The target is 2-amino-4-hydroxy-6-hydroxymethyldihydropteridine pyrophosphokinase from Phycisphaera mikurensis.

Target sequence: MGRRGSAVTEHAWVALGSNLGDRGAHLLAACRRLAAAPGVASLVRGPFRETPALVLPGTPPQPAYLNAAARLETTLGPAALLDRLQAVEAALGRPAGSGRGVWAPRTVDLDLLFHGRSAASDARLTLPHPRWARRAFVLLPILDVEPGFVSPEPRPRAAGRLLRGLWGATSAASTPPPA

Starting minibinder: QMTLAEVIQRAKDLQKNFRKEVKREGLSKKEVEDLSDFLIEQFRQFAQTNMPGRPKDVEKAMKVSIKLMKEVVAEAQ

In silico complex, binder last:
Amino acid sequence: MGRRGSAVTEHAWVALGSNLGDRGAHLLAACRRLAAAPGVASLVRGPFRETPALVLPGTPPQPAYLNAAARLETTLGPAALLDRLQAVEAALGRPAGSGRGVWAPRTVDLDLLFHGRSAASDARLTLPHPRWARRAFVLLPILDVEPGFVSPEPRPRAAGRLLRGLWGATSAASTPPPA
Amino acid sequence: QMTLAEVIQRAKDLQKNFRKEVKREGLSKKEVEDLSDFLIEQFRQFAQTNMPGRPKDVEKAMKVSIKLMKEVVAEAQ
């Protein structure tokens, strides 16, 4: 079955995160696997942003995250795409040759944020993702891919513009210089 | 890295832009309150990122930011 002219393509948004190991390599590998998956016609990934973990008073420090967003064109429905994301997470969380019964911690988080205009609320999946507009480490990467991203809700629209003003675009103000 | 003065200036710029967005989007009082809380959290991350290892400076910048965001809330109808 062809990907054009025979199936409806939707835009889906995926949040990417890693805070263990070679974070960049893990996220790039995740994107390669997703872009190659059947039912994914294209993937556009934004630049990586390093963000500190949120720290509540009195909690121990957490490793910094490397975050990005990807916009996919896909013929997969929301559940099938979630299955794909989970398979990629599982593949990258297992060290090769470890005897299969020994597990490394998962090194990549892939969150489905949007799938076209779909709404879902069940045990596996809530779409749109309930916290997408409340977290800079989600919203800023979306804006890196699509600077004119338009939410139907006025508060997320305002939040997006305010955060871009505070952090700047993907310029030096939000990205540390190389060593 | 940024100086404390530079980070405080970003809080002032953020307040100015917050006022613009309240007007532009016609935000309700509740929306302004929620956005204020969100911006305070995000500004803390910004200050920590740009003043690493300087928690006293981060707290000074946060006192300024909280005051500035709450002023916008107080102005909202």

Nothing here is measured experimentally; all structures and binding effects are computational predictions.

## Trial 1

Would you expect changing the binder's D to Y at position 34, Q to M at position 42 and Q to E at position 45 to help it engage the target?

Prediction: Yes, it should help. On the binder's second helix, Y34 trades a salt bridge with target R155 for hydrogen bonds to R155 and the P154 backbone. M42 keeps the packing against target A136 and L163. E45 leaves target L54, pairing with R135 and hydrogen bonding to the A136 and F137 backbone. That site plausibly suits a carboxylate, though no change is isolated. This variant becomes the reference, the best design so far, on which further changes are made.

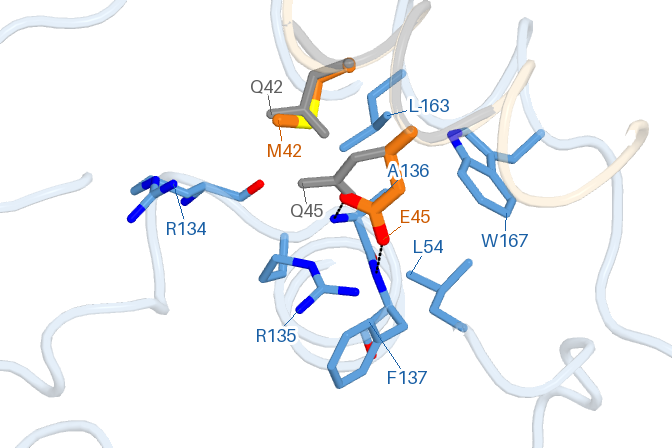
Q to M at position 42 and Q to E at position 45 (old side chains gray, new orange), with target R135, A136, F137 and L163 in blue. Throughout, dashed lines are the polar contacts of just the one model drawn; some don't hold up in repeat predictions, and the text doesn't count them.

## Trial 2

Does the binder gain or lose affinity with F to D at position 38?

Prediction: It loses a great deal. Binder F38 rests against target L139, R155, A159 and L163, whereas aspartate offers only a salt bridge to R155. Binder E45 also loses its hydrogen bond to target F137. In this setting, the new charge pair apparently cannot repay those losses.

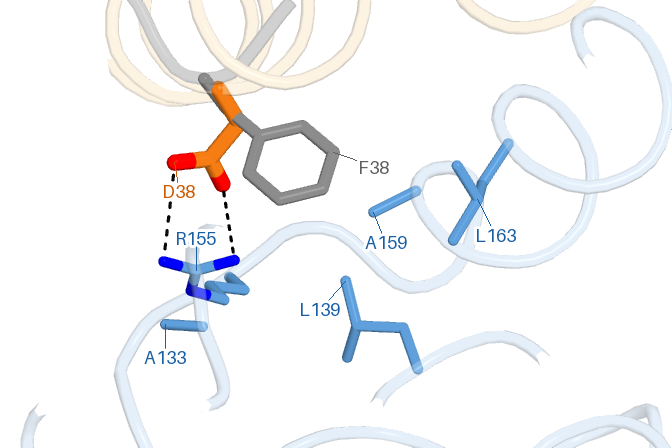
F to D at position 38, with target L139, R155, A159 and L163.

## Trial 3

With L to Y at position 35, F to M at position 43 and E to A at position 45, does the binder retain less affinity than the reference?

Prediction: Yes, far less. In the reference, L35 touches target A159 and L162, and F43 touches target L166. Alanine cannot reproduce the side-chain bonds of binder E45, but no reliable bound structure emerges to show which change matters.

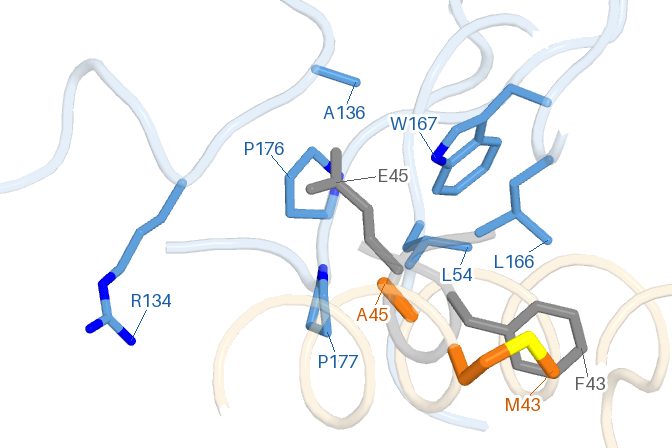
E to A at position 45 and F to M at position 43, with target A136, L166 and W167.

## Trial 4

Does E to L at position 45 favor binding or disfavor it?

Prediction: It disfavors binding. Leucine still lies against target A136 and W167 but gives up the R135 salt bridge and the backbone hydrogen bonds. This suggests that the site rewards polar bonding beyond simply being filled.

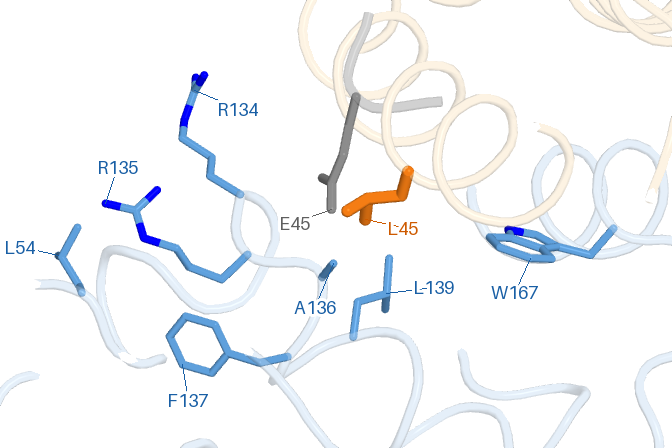
E to L at position 45, with target R135, A136, F137 and W167.

## Trial 5

Do L to Y at position 27, L to F at position 35 and L to F at position 39 make a better or a worse binder?

Prediction: A much worse one, with no dependable placement on the target. In the reference, loop residue L27 grazes target P156, while L35 and L39 both meet target L162. Aromatic rings may be too bulky here, though their separate effects are unknown.

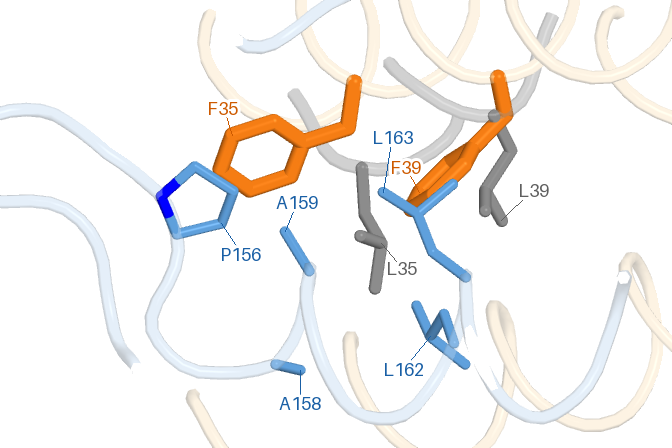
L to F at positions 35 and 39, with target A159, L162 and L163.

## Trial 6

Is F to A at position 18 expected to enhance or reduce affinity?

Prediction: It should reduce affinity. F18, on the binder's first helix, leans on target L162, which alanine scarcely reaches. Lost hydrophobic cover is the likely cost.

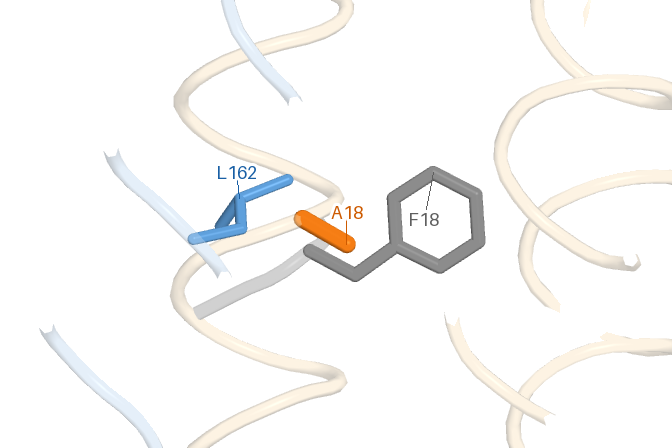
F to A at position 18, with target L162.

## Trial 7

Would you expect E to Q at position 31, F to D at position 38 and Q to A at position 48 to help engagement?

Prediction: Yes, they should help. Binder D38 gives up the ring's hydrophobic packing but now forms salt bridges with target R134 as well as R155. Q31 loses contact with target P156, and A48 brushes target P52, where glutamine has no steady partner. Since D38 alone is very harmful, its companions may let it settle between the arginines. This variant becomes the reference.

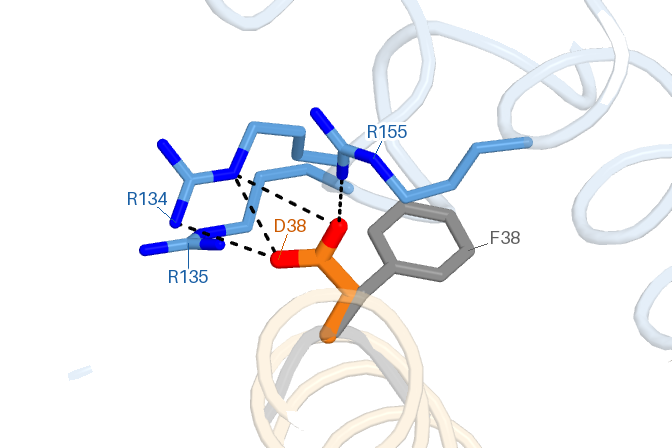
F to D at position 38, with target R134, R135 and R155.

## Trial 8

Is affinity gained or lost with E to P at position 25, Q to K at position 31 and Y to K at position 34?

Prediction: Much is lost. Proline removes binder E25's salt bridges to target R157 and R161 and may distort the first helix. Both lysines stay near target R155, where their positive charge is probably unwelcome.

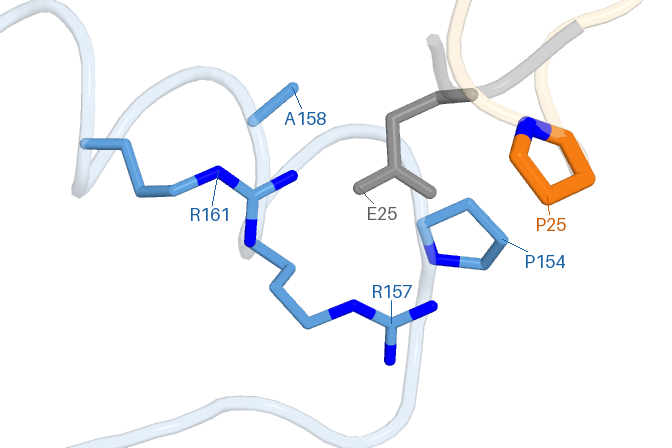
E to P at position 25, with target P154, R157 and R161.

## Trial 9

Do L to V at position 14, E to Q at position 25 and D to Q at position 38 leave less affinity than the reference has?

Prediction: Yes, far less, and the bound arrangement is uncertain. The glutamines neutralize acids that pair with target R157 and R161 (binder E25) and R134 and R155 (binder D38). Valine shortens a side chain touching target L162. Any of these could contribute.

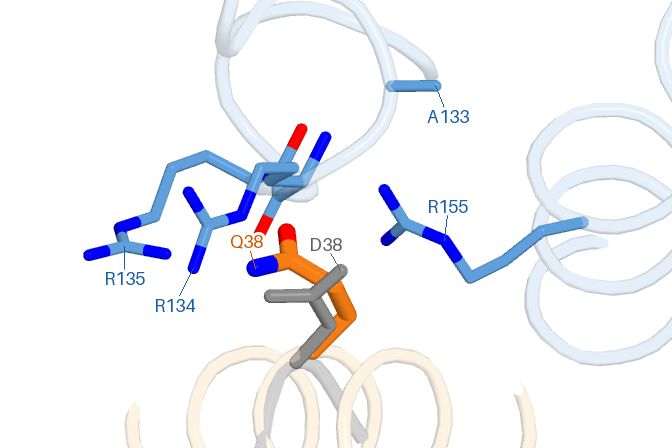
D to Q at position 38, overlaid on the reference, with target R134 and R155.

## Trial 10

Does R to F at position 44 favor or disfavor binding?

Prediction: It strongly disfavors binding. Binder R44 lies against target L54, and with phenylalanine no credible complex forms. A ring might seem suited to a leucine neighbor, so this contact does not explain the result.

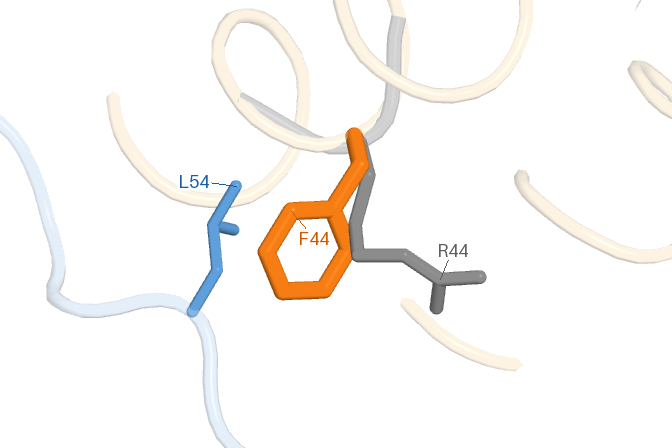
R to F at position 44, overlaid on the reference, with target L54.

## Trial 11

Is the binder better or worse with E to N at position 21, E to D at position 45 and F to L at position 46?

Prediction: Far worse, with no trustworthy bound structure. Asparagine removes the charge pairing with target R161, aspartate may fall short of the target's A136 and F137 backbone, and leucine offers less surface to target L166 and W167. The blame cannot be divided.

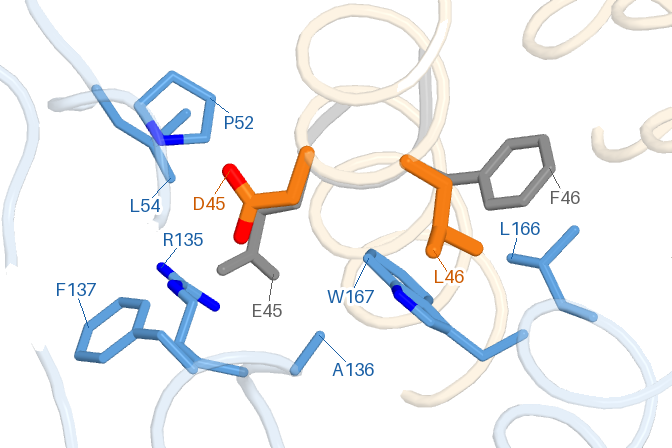
E to D at position 45 and F to L at position 46, overlaid on the reference, with target A136, F137, L166 and W167.

## Trial 12

Should L to M at position 27 enhance or reduce affinity?

Prediction: It should enhance affinity. This binder loop residue exchanges packing against target P154 for glancing contact with P154, R155 and A158, which does not account for the gain. The change is carried into the reference.

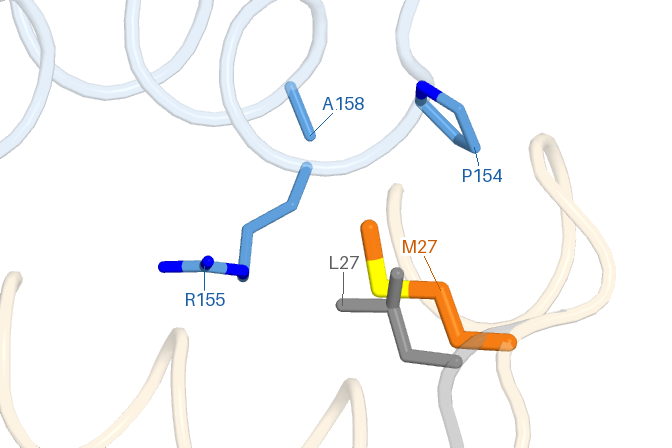
L to M at position 27, with target P154, R155 and A158.

## Trial 13

Would you expect Y to E at position 34, D to F at position 38 and M to N at position 42 to help engagement?

Prediction: No, they should greatly hinder it. F38 regains target A159 and L163 but forfeits the R134 salt bridge, and E34 hardly reaches target R155. N42 hydrogen bonds to the target's A136 backbone while binder E45 loses its bonds to A136 and F137, suggesting competition for that site.

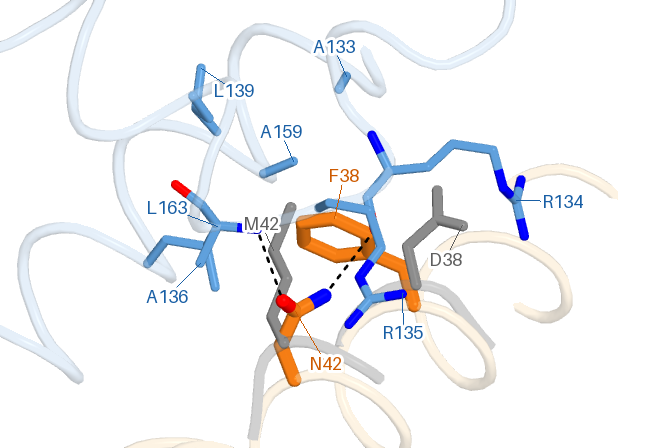
M to N at position 42 and D to F at position 38, with target R134, A136, A159 and L163.

## Trial 14

Does the binder gain or lose affinity with E to Q at position 6?

Prediction: Neither; affinity stays about the same. Neither side chain makes steady target contact from this first-helix position, which probably explains the indifference. The reference keeps E6.

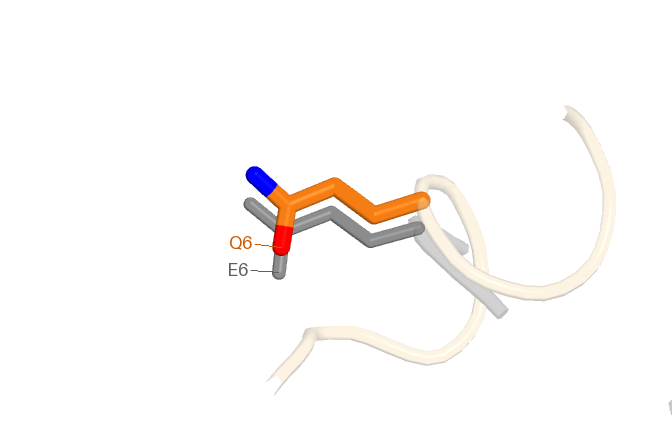
E to Q at position 6, with no target residue close enough to draw.

## Trial 15

With D to N at position 38, L to F at position 39 and F to L at position 46, does the binder retain less affinity than the reference?

Prediction: Yes, far less, and its placement is unresolved. Asparagine cannot keep the salt bridge to target R134, while the other changes add bulk beside target L162 and remove it beside L166 and W167. Both charge and fit may suffer.

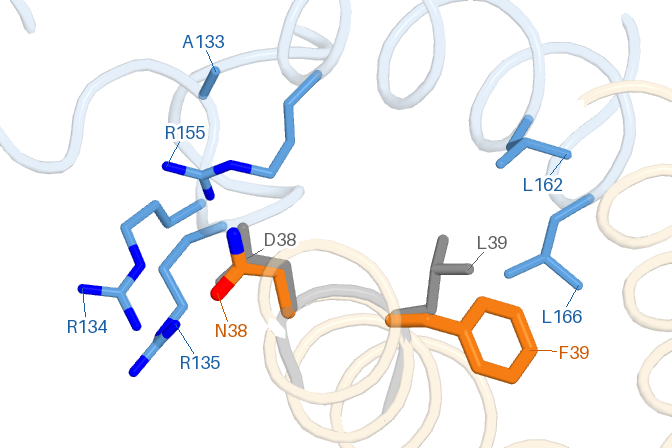
D to N at position 38 and L to F at position 39, overlaid on the reference, with target R134 and L162.

## Trial 16

Do E to S at position 25, E to A at position 41 and E to Q at position 45 favor or disfavor binding?

Prediction: They strongly disfavor it, leaving no convincing complex. In the reference, E25 pairs with target R157 and R161, while E41 and E45 lie against target R135. Stripping these acids probably spoils the match to a positive surface.

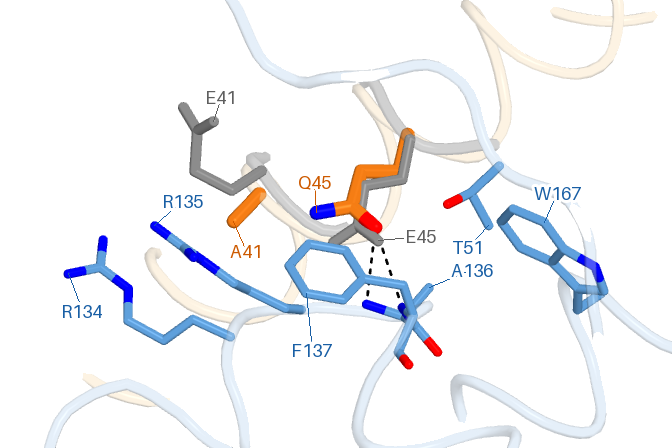
E to Q at position 45 and E to A at position 41, with target R135, A136 and F137.

## What the predictions favor

The best design comes from trial 12, with a confidently modelled interface and far better predicted binding than the start. It carries M27, Q31, Y34, D38, M42, E45 and A48.

Final sequence: QMTLAEVIQRAKDLQKNFRKEVKREGMSKKQVEYLSDDLIEMFREFAATNMPGRPKDVEKAMKVSIKLMKEVVAEAQ

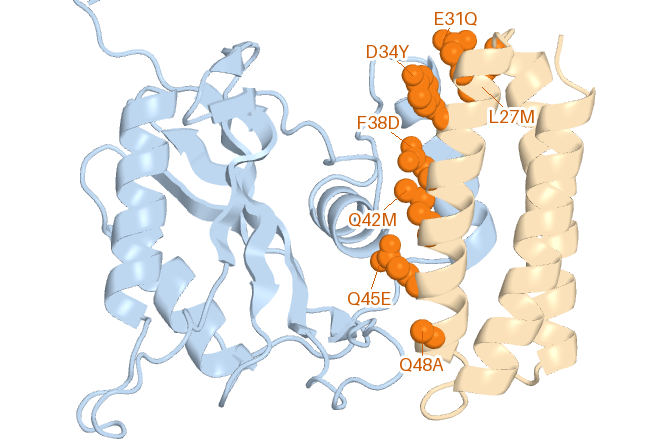
The final complex, with the target pale blue, the binder pale orange and side chains that differ from the start as orange spheres.

The predictions favor acids facing the target's arginines: binder E21 and E25 toward R161, E25 also toward R157, and E41 toward R135. Binder E45 bonds to the target's A136 and F137 backbone and outperforms leucine. Binder D38 depends on context, appearing in improved designs only when it reaches target R134.

They also favor hydrophobic cover for target A159, L162, L163, L166 and W167, supplied by binder L14, L35, L39, M42, F43 and F46. Single changes support F over A at position 18, M over L at position 27 and R over F at position 44.

Combined changes, which are weaker evidence about any one position, argue against neutralizing the interface acids, placing lysines near target R155, enlarging binder L35 or L39, shrinking binder F46, or introducing proline at position 25 or asparagine at position 42.